Antibody Fv designs against an archaeal SCP2 domain-containing protein

The target is an SCP2 domain-containing protein from Archaea, and the chain used here may be a single domain of it. Its site combines helical surface, exposed strand backbone and neighbouring loops. All structures and effects on binding come from prediction, not from experiment.

Target: MMGELLEKLQAKAAVFNTRLADDEGFAKMVEGKDRTVAIVVIDGPTLIARLEDNSLTQFGEGDSTDADVVIKATNETILLLLKRELSPVKAYAKGELKVKASFRDLLMMKKFF

Starting Fv: VH: QVQLQQSGPEVVKPGASVKMSCKASGYTFTSEDMHWVRQKPGQGLDWIGYINPKEGETDYDEKFKGKATLTSDTSTSTAYMELSSLRSEDTAVYYCARDFSVVTDDQLEDYWGQGTLVTVSS VL: DIVMTQSPDSLAVSLGERVTMNCKSSQSLYNVALDFDFLAWYQQKPGQSPKLLIYWASIRQSGVPDRFSGSGSGTDFTLTISSVQAEDVAVYYCQQVGDKYTFGGGTKLEIK

Here is the predicted structure of the unmutated complex.
């Protein structure tokens, strides 16, 4: 389960970076941004990626202190979200998904999916 | 505790410019965008624009382009708005409001300044 | 640019009455990937700054009474107060937060 989660996250990061390269409008939205994204897996390690230099890094184990965007859920919940088998808003409303983010950063994240 | 303290009221003549301030405290100033909103007497809310204090990025509603200029000073945690070429119809209360963010362990944070009254009088 | 239209402009109701007010956007505010709408509702009481009630069209801000609810998706949104109280006298604004944070014209609620 953790191996599948990390694989899916790295695939999403790769798609995100491909879109940055292919879409000038999206690249301008991201230009000059410096953000730390943390995925706090309740039943696993915390995973960190950075948006910097118009590129999102791969996710690796790290510390969520001072992260700009924090997503917290169980491994299973995150997998269901990544597979689009669970609505993010419904999971948030039920308390199964916890989020720390500014609305402007959430707007940028809509391109991640 | 988060506070947005706005500068005091201004009375100015038509054609003048005014620069008002919004001093932030109780949070990391560069972590959130600052929005500005106009409310004319007895009327609704008009979004003016925002500034990102970290990167300096701004955007404006079309009708305020050329009218409003948003800046910030991270060393004093203060956002500024300058309004130029003022007319009587620019008489309004001007609010700063921190962009709200989702904090799942706490309430969503939504903070507004007290407003700055600008009166344009001949 | 996105235009936000609210209706009615005003209404007056008795205490305990159920009320609805409407907000329409000129463009869809729904995001398929995130499965929510970029729409917020604010309350502005006389002499006060606006206060957030509802975000993402339907999520109640913490501390907001259960009688307030938001519904709708895409271009059509509704704020409902199930049993109006005296302290609910205010102007209510919808706001799109998808691009350039446009407000609607407001709906004034009064108690008769």
């Amino acid at each position: 389960m953790m191996g599948e989660l990390l694989e899916k996250l790295q695939a999403k990061a790769a798609v995100f970076n491909t879109r940055l390269a292919d879409d000038e409008g999206f690249a301008k939205m991201v230009e000059g941004k410096d953000r730390t994204v943390a995925i706090v897996v309740i039943d696993g390690p915390t995973l960190i990626a950075r948006l910097e230099d118009n590129s999102l890094t791969q996710f690796g184990e790290g510390d969520s202190t001072d992260a700009d965007v924090v997503i917290k859920a169980t491994n299973e919940t995150i997998l269901l979200l990544l597979k689009r088998e669970l609505s993010p808003v419904k999971a948030y409303a039920k308390g199964e998904l916890k989020v720390k983010a500014s609305f402007r950063d959430l707007l940028m994240m809509k391109k991640f999916f | 505790q988060v506070q947005l303290q706005q500068s005091g009221p201004e009375v100015v003549k038509p054609g003048a410019s005014v620069k008002m301030s919004c001093k932030a405290s109780g949070y990391t100033f560069t972590s959130e965008d600052m929005h500005w909103v106009r409310q004319k007497p007895g009327q609704g809310l008009d979004w003016i624009g925002y500034i990102n204090p970290k990167e300096g990025e701004t955007d404006y509603d079309e009708k305020f382009k050329g009218k409003a200029t948003l800046t910030s000073d991270t060393s004093t945690s203060t956002a500024y708005m300058e309004l130029s070429s003022l007319r009587s119809e620019d008489t309004a209360v001007y609010y700063c409001a921190r962009d709200f963010s989702v904090v799942t362990d706490d309430q969503l944070e939504d903070y507004w300044g007290q407003g700055t009254l600008v009166t344009v009088s001949s | 640019d996105i235009v936000m239209t609210q209706s009615p402009d005003s209404l007056a109701v008795s205490l305990g009455e159920r009320v609805t007010m409407n907000c329409k956007s000129s463009q869809s505010l729904y995001n398929v990937a995130l499965d929510f709408d970029f729409l917020a509702w604010y309350q502005q009481k006389p002499g006060q700054s606006p206060k957030l009630l509802i975000y993402w069209a339907s999520i109640r801000q913490s501390g907001v009474p259960d009688r307030f609810s938001g519904s709708g998706s895409g271009t059509d949104f509704t704020l409902t107060i199930s049993s109006v109280q005296a302290e609910d006298v205010a102007v209510y604004y919808c706001q799109q937060v998808g691009d350039k944070y446009t407000f609607g014209g407001g709906t004034k609620l009064e108690i008769k």

Numbering is sequential along each chain. Antibody residues are marked VH or VL, and unmarked residues belong to the target. At the start, VH CDR-H3 runs along the target from Lys98 to Phe103, while CDR-H1 and CDR-H2 face the basic Lys33, Arg35 and Arg104. VL covers a largely hydrophobic patch that includes Val89, Tyr92, Phe103 and Phe113. Each design makes one substitution in the working design, the best so far, and is compared with it.

Design 1. VH V103I, in CDR-H3, leaves predicted binding about the same. Valine only grazes Val99, while isoleucine forms a main-chain hydrogen bond with it. That bond does not directly involve the added methyl group and brings no evident gain. The starting Fv remains the working design.

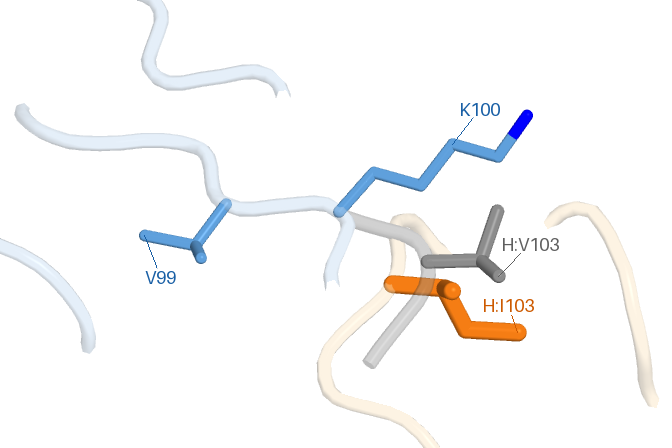
VH V103I near Val99 and Lys100, with the old side chain gray, the new one orange and target residues blue. Only one of the repeated predictions is pictured each time, with dashes for its possible hydrogen bonds; a bond that most other predictions lack is treated as absent in the text.

Design 2. VL L34Y, in CDR-L1, outperforms the starting Fv in silico. Leucine lies against Lys110 and Phe113. Tyrosine keeps both contacts, reaches Leu106 and hydrogen-bonds to the backbone of Leu106 and Lys110, while its main chain bonds to that of Val89. A ring tipped with a hydroxyl seems to suit a hydrophobic surface with accessible backbone groups. This becomes the working design.

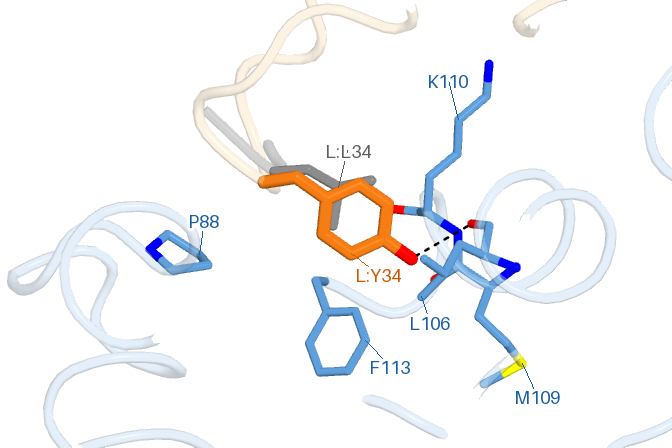
VL L34Y among Pro88, Leu106, Met109, Lys110 and Phe113.

Design 3. VL D35N, in CDR-L1, underperforms by a wide margin in silico. Aspartate hydrogen-bonds to Ser87 and rests against Ser87 and Val89. With asparagine, the model cannot place the Fv reliably, so there are no new contacts to compare. The two side chains are similar in shape, which hints that charge or hydrogen-bonding pattern matters. VL Asp35 stays.

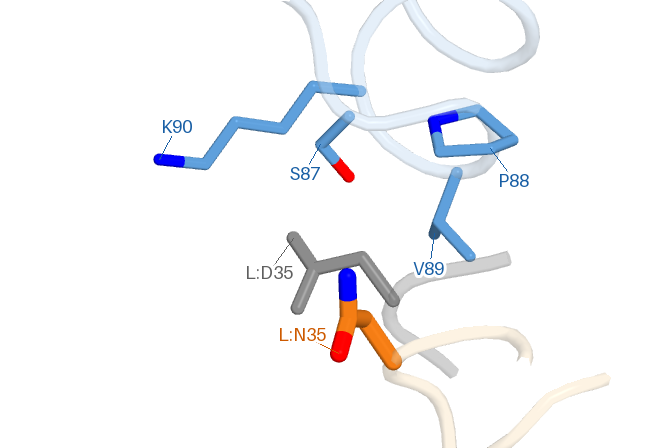
VL D35N beside Ser87, Pro88, Val89 and Lys90.

Design 4. VL W56V, in CDR-L2, is predicted to bind more weakly. Tryptophan spans Tyr92, Phe103 and Leu106, whereas valine reaches only Phe103. The main-chain bond between VH Phe100 and Phe103 also disappears. VH gains salt bridges to Asp68 and Arg104 and a backbone bond to Lys100, but these apparently cannot replace the broad ring's hydrophobic coverage. Tryptophan is kept.

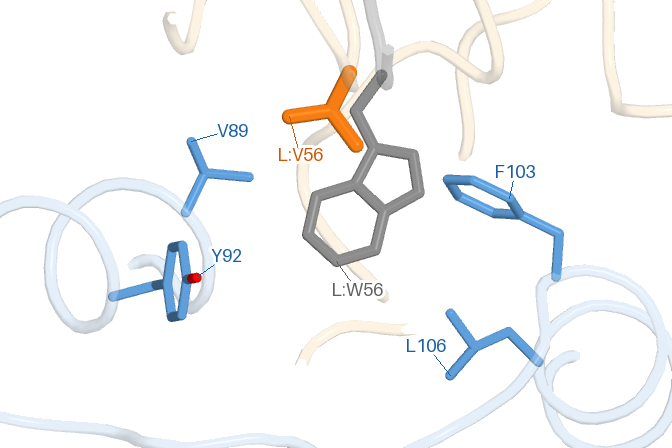
VL W56V with Val89, Tyr92, Phe103 and Leu106.

Design 5. With VH Y50E, in CDR-H2, predicted binding is far weaker. Tyrosine lies along Arg104 and hydrogen-bonds to it, and the glutamate variant yields no trustworthy complex. Although an acid might seem a natural partner, Arg104 already has a salt bridge with VH Asp33 and may need an aromatic face more than another charge. The substitution is dropped.

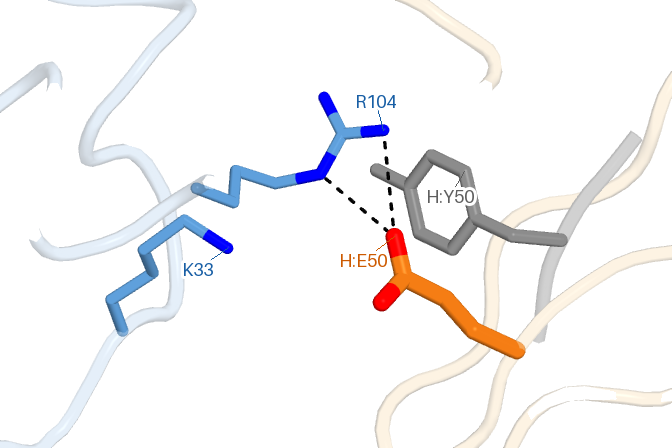
VH Y50E near Lys33 and Arg104.

Design 6. VH D105S, in CDR-H3, underperforms in silico. Aspartate makes only marginal contact with Lys98 in the working design, and serine settles against Tyr92 instead. VH Lys54 gains a salt bridge to Asp68, but VL Tyr55 loses its packing against Tyr92, as does VL Ile59 against Val89. The cost may come from this loosening of VL as well as from removing an acid near a lysine. Aspartate remains.

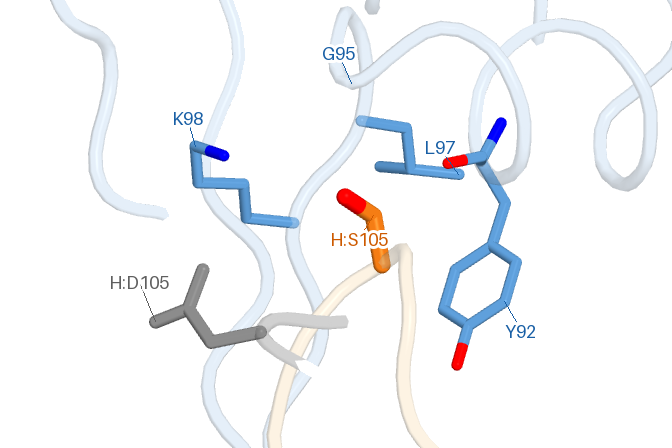
VH D105S near Tyr92, Gly95, Leu97 and Lys98, with the old binder laid onto the new pose.

Design 7. VH F100I, in CDR-H3, is predicted to bind more tightly. Both residues press against Phe103 and share a main-chain hydrogen bond with it, so the local contacts do not explain the gain. Elsewhere, VH Asp99 now meets Arg104 and VH Glu55 meets Gly32, suggesting that a smaller side chain lets VH sit closer. VH Ile100 joins VL Tyr34 in the working design.

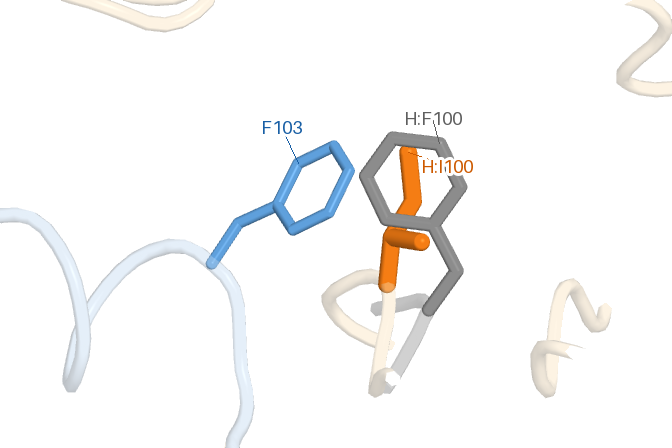
VH F100I against Phe103.

Design 8. VH S101G, in CDR-H3, falls far behind in silico. Serine sits against Ser102, while glycine merely brushes Ala101 and Phe103. VH Asp99 loses its packing and hydrogen bond with Arg104, and VH Glu55 leaves Gly32, although the VH Lys54 bridge to Asp68 appears. Glycine's flexibility may unsettle a segment whose neighbours pair with the target backbone. Serine is retained.

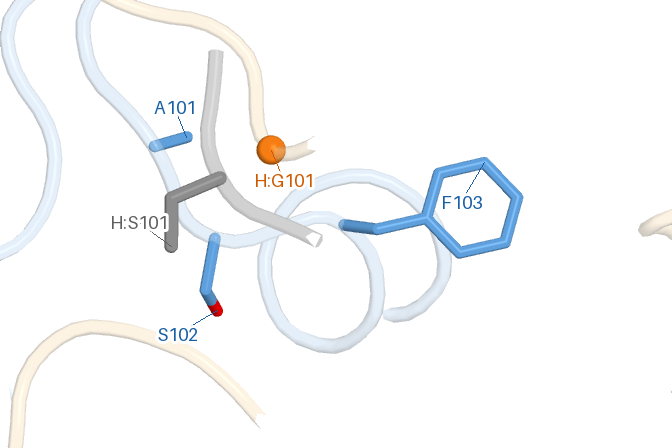
VH S101G alongside Ala101, Ser102 and Phe103.

Design 9. For VH V102Y, in CDR-H3, the prediction is much weaker binding. Valine nestles against Tyr92 and Val99. Tyrosine preserves the main-chain bond to Ala101 but gives up both partners for Phe103, and the packing of VH Asp99 against Arg104 and VH Glu55 against Gly32 is lost. The ring is probably too large for the space valine fills. The working design is unchanged.

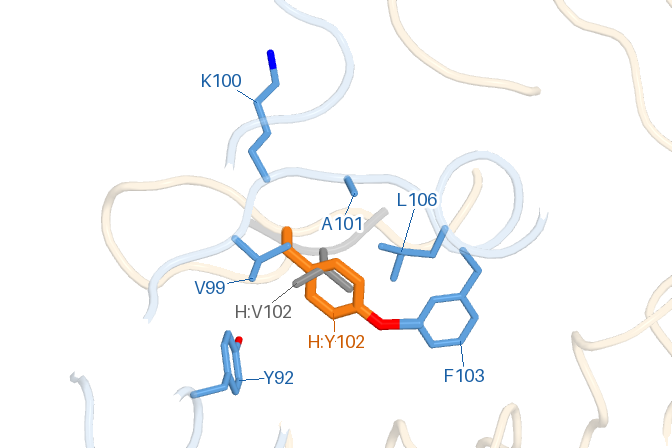
VH V102Y amid Tyr92, Val99, Ala101 and Phe103.

Design 10. VH D106N, in CDR-H3, outperforms the working design in silico. Aspartate has no lasting contact with the target. Asparagine hydrogen-bonds to the backbone of Tyr92, Leu97 and Val99, bonds to Tyr92 through its own main chain, and lies against Tyr92 and Lys98. The likely reason is that an amide can donate hydrogen bonds to backbone carbonyls, which a carboxylate cannot. VH Asn106 is carried forward.

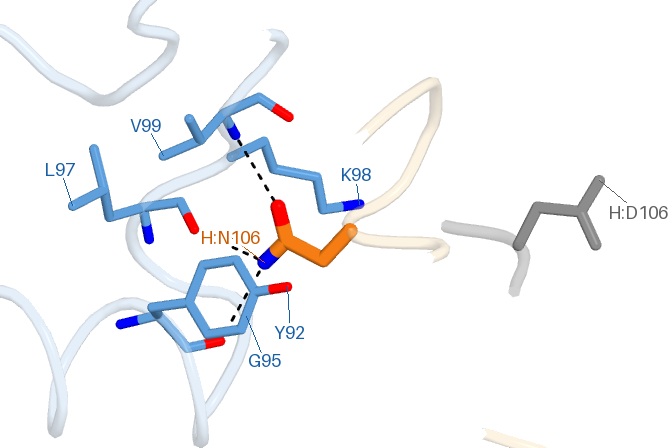
VH D106N near Tyr92, Leu97, Lys98 and Val99, with the old binder laid onto the new pose.

Design 11. VL D35N, now made in the updated working design, is predicted to bind more weakly, though the drop is smaller than in design 3. Asparagine keeps the Ser87 hydrogen bond and packing but trades Val89 for Pro88, and VL Asn31 loses contact with Lys110. Aspartate is preferred in both backgrounds, perhaps because it better positions CDR-L1, and it stays.

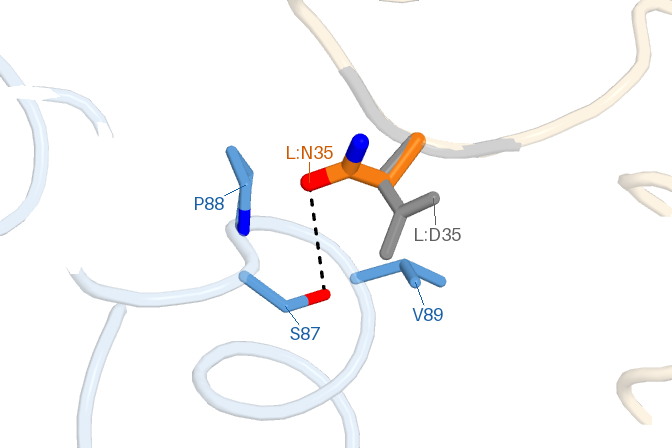
VL D35N next to Ser87, Pro88 and Val89.

Design 12. VH I100L, in CDR-H3, performs about the same in silico. Leucine reproduces both the packing and the main-chain bond with Phe103. Taken with design 7, this suggests that a medium-sized aliphatic residue suits the position regardless of where it branches. The working design keeps isoleucine.

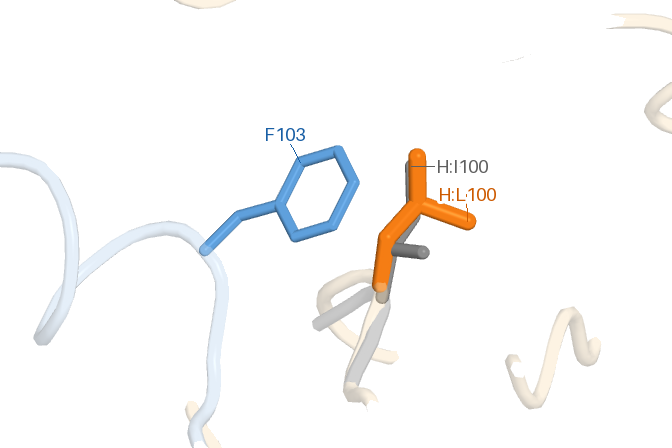
VH I100L against Phe103.

Design 13. VH L108Y, in CDR-H3, is predicted to bind far more weakly. Leucine touches Phe103, whereas tyrosine finds no consistent partner on the target. VH Asn106 also loses its bonds to the backbone of Leu97 and Val99, so the bulkier ring may be displacing the loop. Leucine stays.

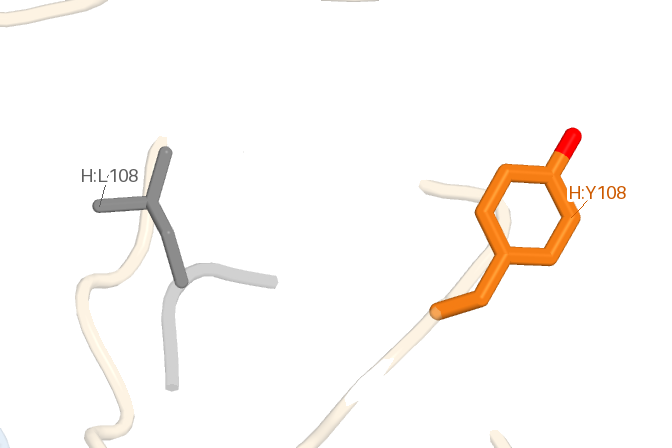
VH L108Y, with the old binder laid onto the new pose and no target residue close enough to draw.

Design 14. VH N106H, in CDR-H3, underperforms in silico. Histidine still bonds to the Tyr92 backbone and lies against Tyr92 and now Ala93, but it lacks asparagine's links to Leu97, Lys98 and Val99. VH Asp99 also loses a bond to the Phe103 backbone. The ring can donate a hydrogen bond but seems unable to match the amide's geometry, and it is not adopted.

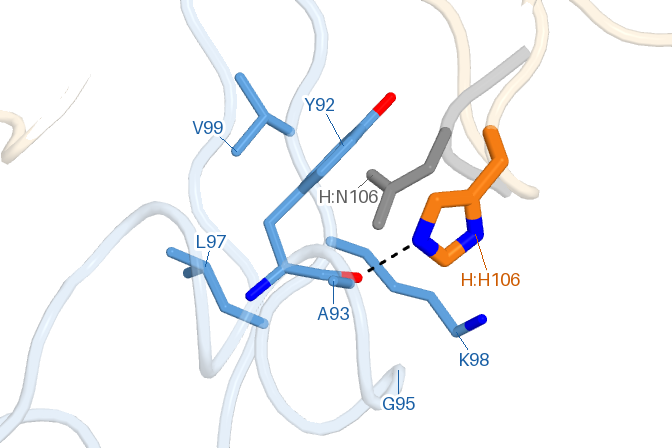
VH N106H among Tyr92, Ala93, Leu97, Lys98 and Val99.

Design 15. VH N106V, in CDR-H3, brings a large loss in predicted binding. Valine holds none of asparagine's contacts, and VH Leu108 leaves Phe103. VH Thr104 takes up contacts with Lys98 and the Val99 backbone, evidently without making up the difference. Like aspartate, valine has no side-chain donor, which supports the view that this position needs one. Asparagine is kept.

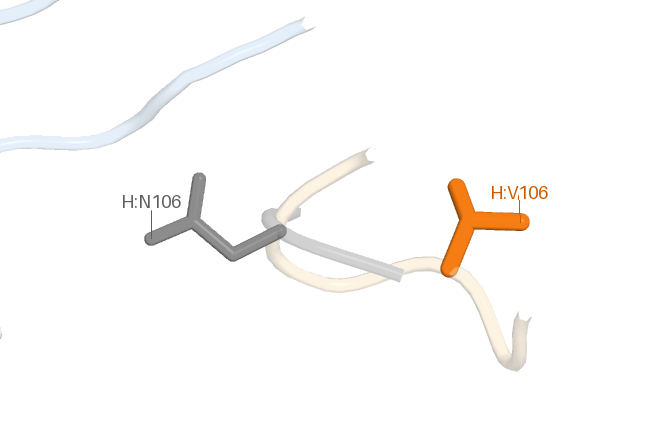
VH N106V, with the old binder laid onto the new pose and no target residue within drawing range.

Design 16. VH V103L, in CDR-H3, is predicted to bind more weakly. Valine skims Val99, and leucine only skims Val99 and Lys100, but the salt bridge between VH Asp105 and Lys98 is lost. Since isoleucine is tolerated in design 1, branching at the beta carbon may help hold the loop's shape. Valine remains.

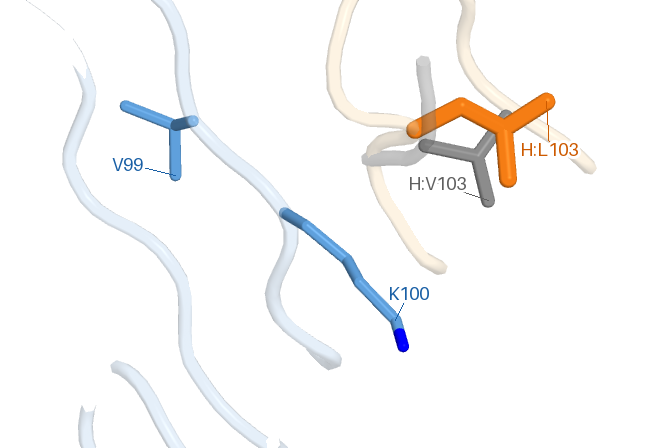
VH V103L near Val99 and Lys100.

The best overall is design 10, which combines VL L34Y, VH F100I and VH D106N. It is predicted to bind far more tightly than the starting Fv, and its interface is modelled with confidence.

Final Fv: VH: QVQLQQSGPEVVKPGASVKMSCKASGYTFTSEDMHWVRQKPGQGLDWIGYINPKEGETDYDEKFKGKATLTSDTSTSTAYMELSSLRSEDTAVYYCARDISVVTDNQLEDYWGQGTLVTVSS VL: DIVMTQSPDSLAVSLGERVTMNCKSSQSLYNVAYDFDFLAWYQQKPGQSPKLLIYWASIRQSGVPDRFSGSGSGTDFTLTISSVQAEDVAVYYCQQVGDKYTFGGGTKLEIK

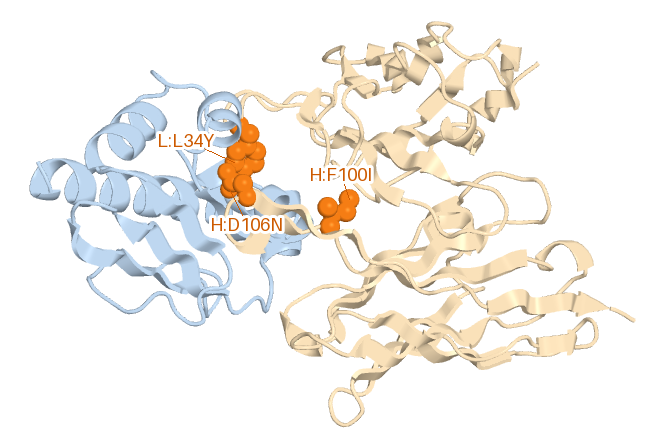
The final complex, with the target pale blue, the Fv pale orange and side chains that differ from the start as orange spheres.

The predictions favor a binder that pairs hydrophobic cover with hydrogen bonds to the target's backbone. In CDR-H3, they favor isoleucine or leucine at VH 100 and leucine at VH 108 against Phe103, serine at VH 101, and a compact valine at VH 102 against Tyr92 and Val99. VH 103 does best with a beta-branched residue, VH 105 with an acid near Lys98, and VH 106 with an amide that reaches the backbone of Tyr92, Leu97 and Val99.

Outside that loop, the predictions favor aromatics: VL Tyr34 at Leu106, Lys110 and Phe113, VL Trp56 across Tyr92, Phe103 and Leu106, and VH Tyr50 along Arg104. They also prefer aspartate at VL 35 beside Ser87. They disfavor tyrosine at VH 102 or 108, glycine at VH 101, removing the acids at VL 35 or VH 105, and trading VL Trp56 for a small side chain or VH Tyr50 for a negative charge.